Side-chain substitutions in a minibinder against a PTS EIIB domain

A binder to this site has to cover tryptophan, leucine, methionine and valine side chains while accommodating the charged groups that lie among them. The surface belongs to a PTS EIIB type-4 domain-containing protein from Gemmatimonadota, and its partner here was an 89-residue minibinder that met it with two helices. All structures and outcomes below were computed from models of the interface, and none was measured.

Target sequence: MSVELFRIDDRLIHGQVVVGWGQPLGIAFIVLVDDDVRSSEWEQELYRMGVPPDVSVIFADVQEGIAQLAAWQADGRRGIVLTGDIGAMARLVEGTHAVETVNVGGIHFREGRRERLRYVYLSDAEAAALARLGEHGVEVTAQDVPTGRRVPLAELVT

Starting binder: SVEEGLRKMYRIARDRIEYLAYVLKKIEGPEERNALKESQVSKMVSIMMMGIRSIHENNGEIAWKNEGEYQEIKKEVRKWVLETLSEFL

Modelled complex:
Amino acid sequence: MSVELFRIDDRLIHGQVVVGWGQPLGIAFIVLVDDDVRSSEWEQELYRMGVPPDVSVIFADVQEGIAQLAAWQADGRRGIVLTGDIGAMARLVEGTHAVETVNVGGIHFREGRRERLRYVYLSDAEAAALARLGEHGVEVTAQDVPTGRRVPLAELVT
Amino acid sequence: SVEEGLRKMYRIARDRIEYLAYVLKKIEGPEERNALKESQVSKMVSIMMMGIRSIHENNGEIAWKNEGEYQEIKKEVRKWVLETLSEFL
């Protein structure tokens, strides 16, 4: 049917995605939008491991994601679209104008990032990028798993 | 760098092993559980050896010099996979 979740998660495909979101949402496909993974055979094979056989994994770079989003939204199956960083998601949003909501999952600590939530670390530039998505009408919330609290954009960027 | 690439590979692999443990815990039959474990561990090791070679080659390096060194690295990778799996079980 459609893409049920647009998620930023710097671990990409892992248990929170497959079990936490995929099972409750009845997901039949996962699209991993990442320029580096798209060109890496071993990363693709590693991400495919442990994904149930009834869930398809599609690897795309951002340009392919922009070109293909309409097809994924029109799919008769339910899907998740993942990016590993805010920049890739922002490019997908801006290139398609067809992403209404963005979920922020885990973004690990890295030098220059400040803790916003236990599972979300952002630099000021990254927080500003999320704020810009909000200014352009995208509903941005942080939620690590479906049973977790949905955290509004304002708490991520202030 | 090779160090950076290997660190990334082991991080991704750890996430997949955690998922494997989750799946294994749901299997009631010990024979079926062990069969899945053995097949998935073997597959994981194979993919990680592919990754080790690719990471070195992308940095202008050779991952192993001969079959003996290959087998030693493979044993270490398998040991790591099994130890990591046991952490989640």

In the starting model, the binder's first helix ran from target Trp42 and Glu43 to target Val19, forming salt bridges with target Arg11 along the way. Its second helix lay against the target helix bearing Trp42, Leu46 and Met49. Each substitution was made in the parent, meaning the best binder so far, and judged against it.

The Ile47→Met substitution was predicted to destabilize binding. In the second helix, Ile47 had rested against target Glu45, Leu46 and Met49. Methionine lost Leu46, while binder Met50 came away from target Glu41 and Trp42, and binder Gln40 from target Met49. The branched isoleucine probably seated this helix better than a flexible chain could.

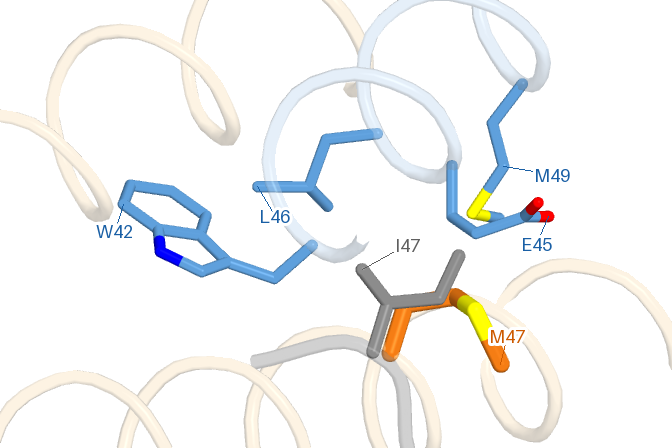
Ile47→Met, with the old side chain in gray, the new one in orange, and target Trp42, Glu45, Leu46 and Met49 in blue. These views use one predicted model apiece and draw its polar contacts as dashes; the text goes by what most predictions agree on, which may be fewer bonds.

Relative to the parent, Met44→Phe seemed to leave modelled complex formation unaffected. Both side chains reached from the second helix to target Leu46 and Met49. Binder Ala13 gained contact with Leu46, but binder Arg16 lost that contact and its hydrogen bond to the target Ile13 backbone, and binder Gln40 left Met49. The ring apparently fitted without net benefit, and methionine stayed.

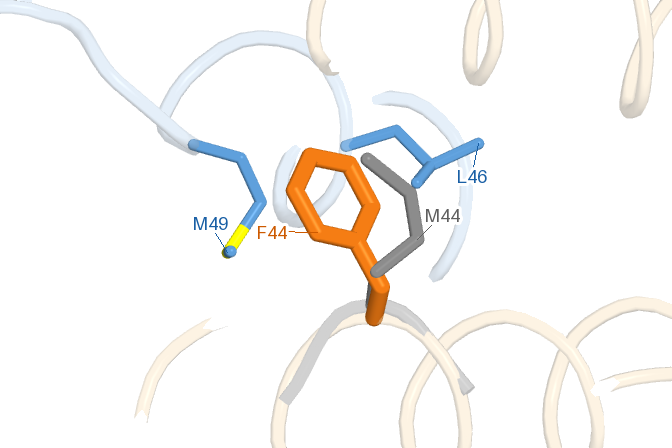
Met44→Phe beside target Leu46 and Met49.

The Tyr19→Phe variant was computed to preserve affinity. On the first helix, tyrosine had touched target Val18, Val19 and Gly50 and hydrogen-bonded to the Gly50 backbone. Phenylalanine gave up the bond, kept the packing and added target Gly15. The hydroxyl thus seemed dispensable, though the parent was retained.

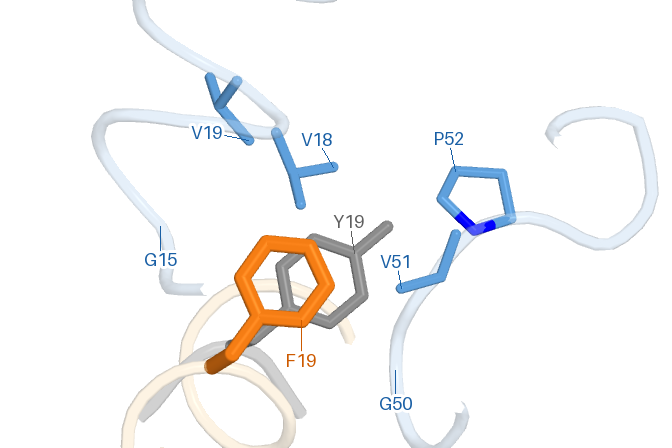
Tyr19→Phe among target Gly15, Val18, Val19, Gly50, Val51 and Pro52.

In this binder, Lys43→Glu did not appreciably alter predicted binding and was not adopted. Either residue lay against target Met49 from the second helix, presumably through the methylene groups that both carry beneath their opposite charges.

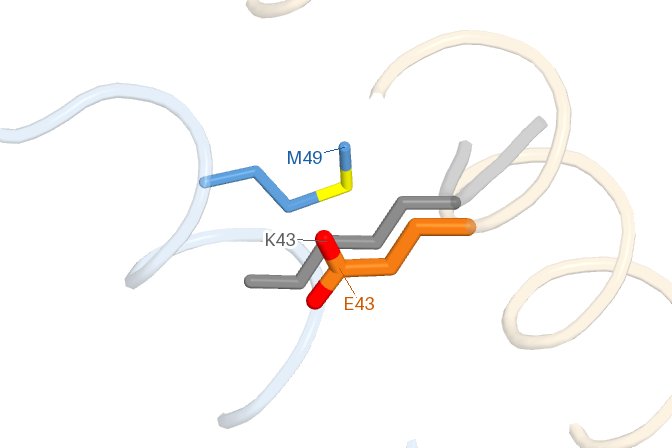
Lys43→Glu next to target Met49.

The Tyr19→Thr variant brought no clear gain or loss in expected affinity. Threonine kept contact with target Gly50 but lost the backbone hydrogen bond and the packing against target Val18 and Val19. Even the ring therefore appeared to contribute little overall. Tyrosine remained in the parent.

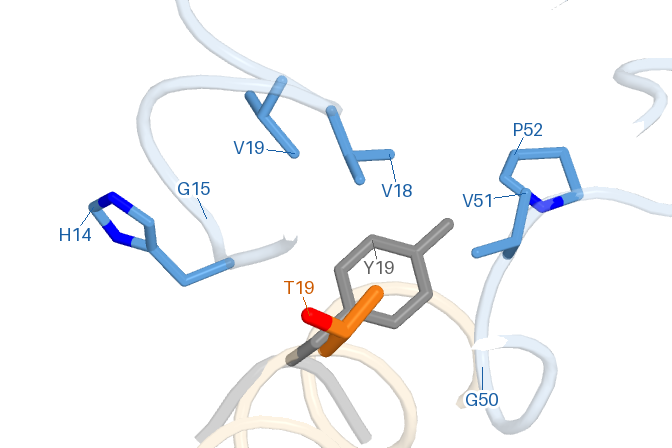
Tyr19→Thr with target His14, Gly15, Val18, Val19 and Gly50 to Pro52.

Ser54→Ala was predicted to stabilize binding, and this variant became the parent. Both serine and alanine only grazed target Trp42 from the second helix. The new contact was elsewhere, a hydrogen bond from binder Tyr22 to target Gln23. Alanine favors helices and may suit the edge of a nonpolar patch, but the local contacts did not explain the gain.

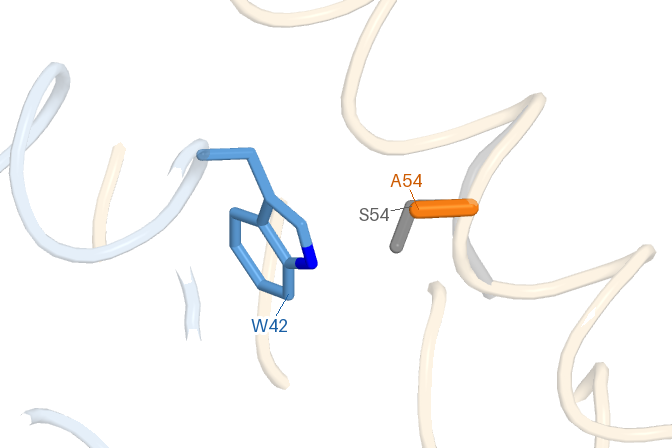
Ser54→Ala near target Trp42.

Against this new parent, Ala54→Asp appeared to disfavor complex formation in the model. Aspartate, too, made only glancing contact with target Trp42, so the contacts offered no explanation. A carboxylate is costly to shield from water and aspartate is a poor helix former, either of which could account for the preference for alanine.

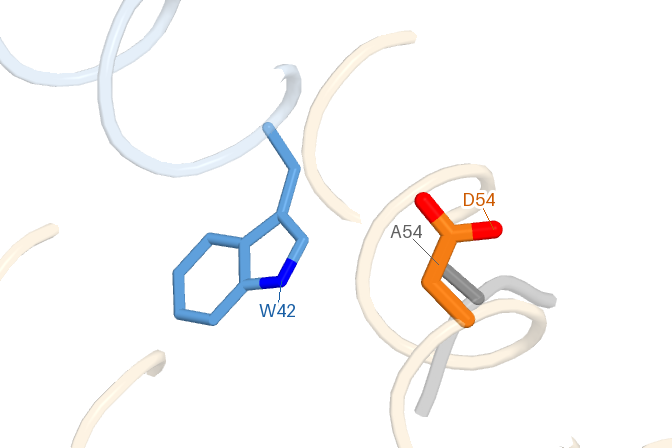
Ala54→Asp near target Trp42.

The Gln40→His variant was computed to lower affinity. Glutamine, on the second helix, only brushed target Met49 in this parent, whereas histidine packed against it. Closer contact thus came with a poorer result, for no evident structural reason.

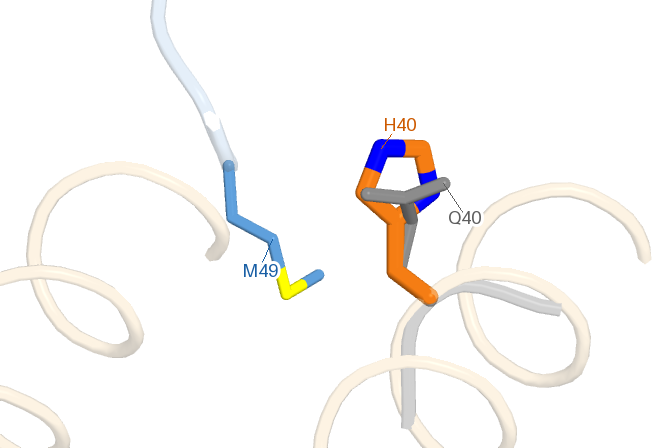
Gln40→His beside target Met49.

Ile55→Glu sharply reduced predicted binding. Isoleucine had given target Trp42 a nonpolar surface on the second helix, and glutamate replaced that packing with a hydrogen bond to the same residue. The bond probably could not repay both the lost packing and the cost of drawing a charge out of water.

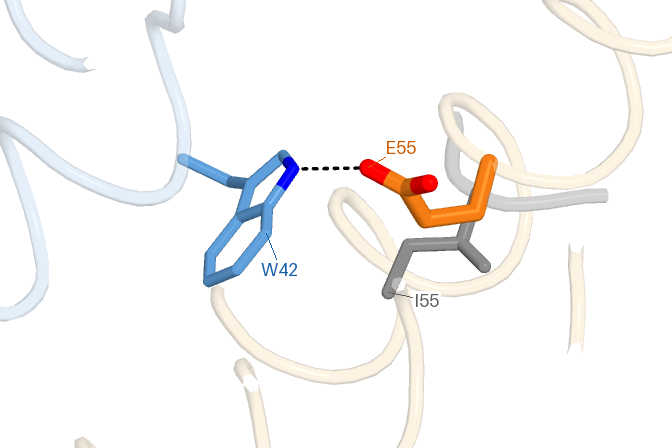
Ile55→Glu with target Trp42.

Lys43→Glu, now made in the Ala54 parent, was expected to bind worse and was dropped. Contact with target Met49 again persisted, leaving the loss unexplained. Repulsion from the glutamates on that target helix is conceivable, but the same substitution had been neutral earlier, so any such penalty would have to depend on the background.

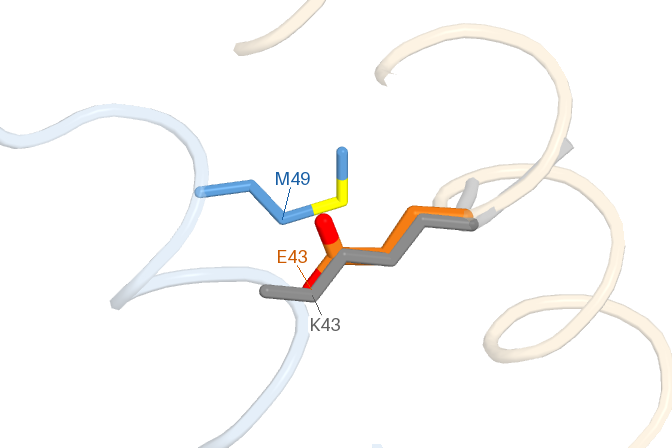
Lys43→Glu alongside target Met49.

Gly51→Glu was strongly destabilizing for modelled binding. Glycine, in the second helix, had scarcely met target Trp42, while glutamate both packed against it and hydrogen-bonded to it. On the first helix, however, binder Ile12 exchanged target Leu46 and Tyr47 for Glu43, and binder Asp15 lost target His14. A new hydrogen bond from binder Arg16 to the target Leu46 backbone and a salt bridge from binder Glu18 to target Arg11 did not compensate. Glycine likely left room for the tryptophan, and filling that space with a charged group disturbed the wider fit.

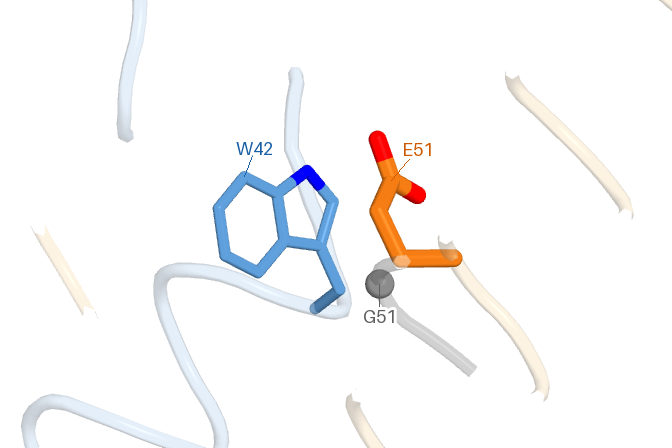
Gly51→Glu next to target Trp42.

Compared with the parent, Ile12→Phe was predicted to disfavor the complex heavily. Isoleucine had reached from the first helix to target Leu46 and Tyr47. Phenylalanine kept only Tyr47, although binder Arg16 gained a hydrogen bond to the Leu46 backbone. Since both residues are hydrophobic, shape was the likely difficulty, with a broad ring fitting poorly where a branched chain had sat.

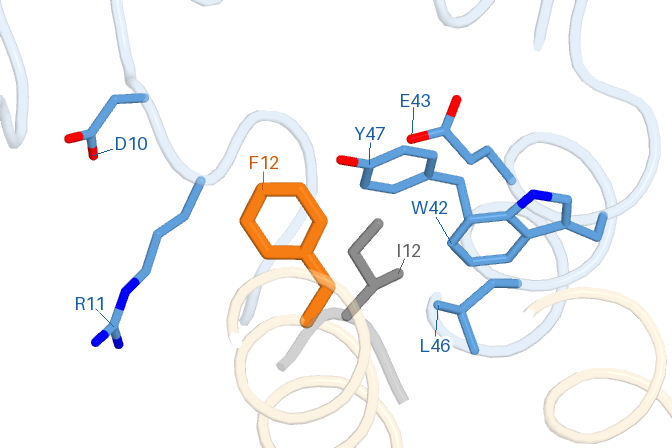
Ile12→Phe among target Asp10, Arg11, Trp42, Glu43, Leu46 and Tyr47.

The Val23→Glu variant had much lower computed affinity. Neither residue at this first-helix position made a persistent contact with the target. Nearby, though, binder Tyr22 lost its hydrogen bond to target Gln23, and binder Tyr19 lost a contact it had in this parent with target Val51. The effect was presumably indirect, with the charge perhaps unsettling the binder's own packing.

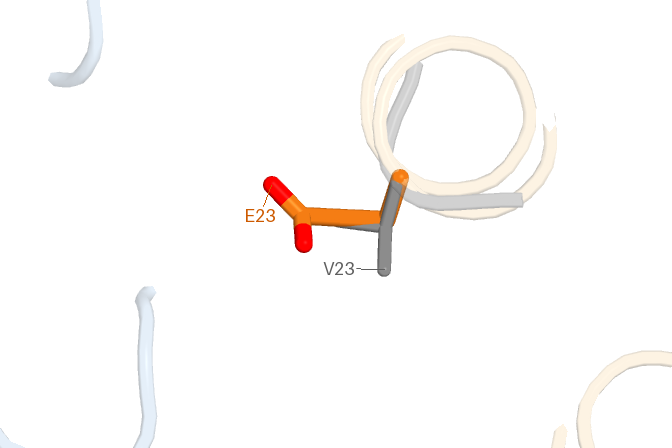
Val23→Glu, with no target residue near enough to be shown.

Arg16→Gln boosted predicted binding and was carried forward with Ala54. In the parent, this first-helix arginine had stretched across target Leu46, Tyr47, Met49 and Gly50 and hydrogen-bonded to the target Ile13 backbone. Glutamine kept that bond and added one to the Gly50 backbone, although it packed only against Gly50 and binder Tyr19 lost target Val51. A neutral amide may have satisfied these backbone groups at a lower cost of burial than arginine's charge.

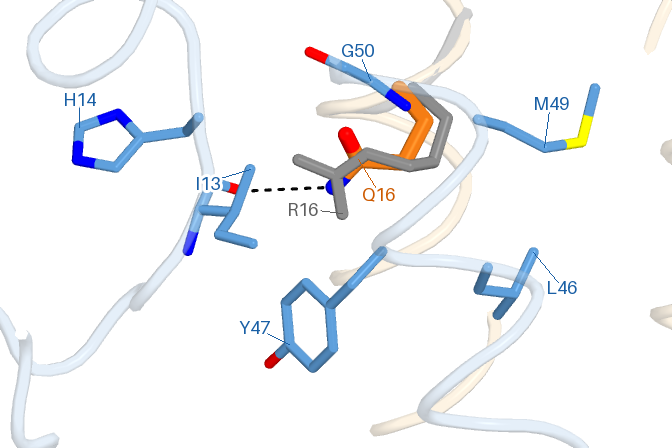
Arg16→Gln with target Ile13, His14, Leu46, Tyr47, Met49 and Gly50.

The Gln16→Met variant showed neither gain nor loss in modelled affinity, so glutamine stayed. Methionine gave up the backbone hydrogen bonds but lay against target Leu46, Tyr47, Met49 and Gly50. Binder Tyr19 regained target Val51, and binder Met44 lost target Leu46. Nonpolar packing apparently could stand in for the bonds, which suggests that removing the charge mattered in the earlier gain.

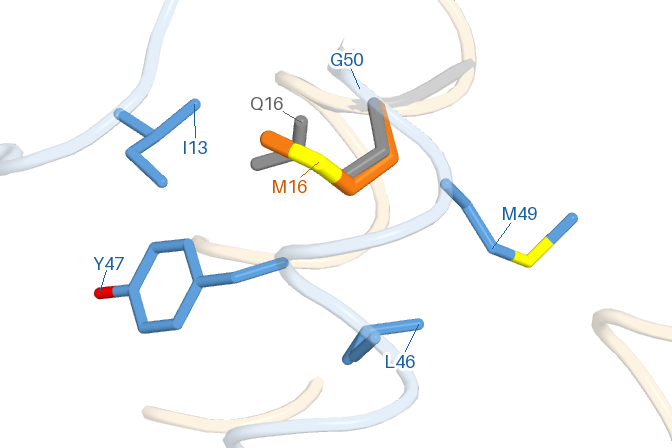
Gln16→Met with target Ile13, Leu46, Tyr47, Met49 and Gly50.

Met50→Phe was predicted to be neutral for binding and was not kept. From the second helix, the ring preserved methionine's contacts with target Glu41 and Trp42 and added Glu45, while binder Ile47 lost a contact with Trp42. The changes may simply have offset each other.

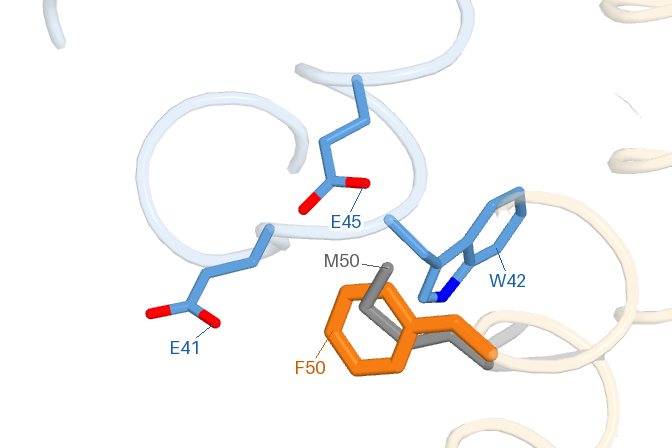
Met50→Phe beside target Glu41, Trp42 and Glu45.

The best design was therefore Arg16→Gln + Ser54→Ala. It was predicted to bind far better than the starting binder, and its interface was modelled with confidence.

Final binder: SVEEGLRKMYRIARDQIEYLAYVLKKIEGPEERNALKESQVSKMVSIMMMGIRAIHENNGEIAWKNEGEYQEIKKEVRKWVLETLSEFL

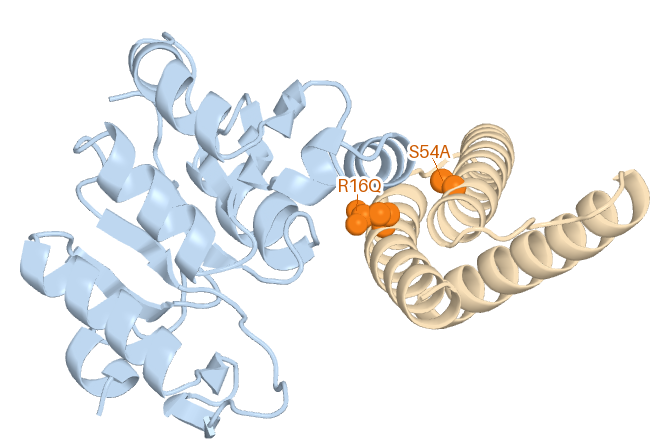
The final complex, with the target in pale blue, the binder in pale orange, and the side chains from Arg16→Gln + Ser54→Ala as orange spheres.

Overall, the predictions favor a closely fitted nonpolar surface over target Trp42, Leu46, Tyr47 and Met49, carried by binder Ile12, Ile47 and Ile55. Beside the tryptophan they favor small, uncharged residues, Gly51 and Ala54. At binder position 16 they prefer a neutral side chain, either glutamine bonding to the target backbone or methionine packing against the target helix. Binder positions 44 and 50 accept methionine or phenylalanine, and position 19 accepts tyrosine, phenylalanine or threonine. Around this center, the final model pairs binder Lys8, Asp15 and Tyr22 with target Glu43, Arg11 and Gln23, respectively, though these were never substituted.

The predictions argue against acidic residues at binder positions 23, 51, 54 and 55, and less consistently at 43. They also disfavor phenylalanine at 12, histidine at 40 and methionine at 47. In these models, an added hydrogen bond did not make up for a charge placed against target Trp42 or for disrupted packing at binder Ile12.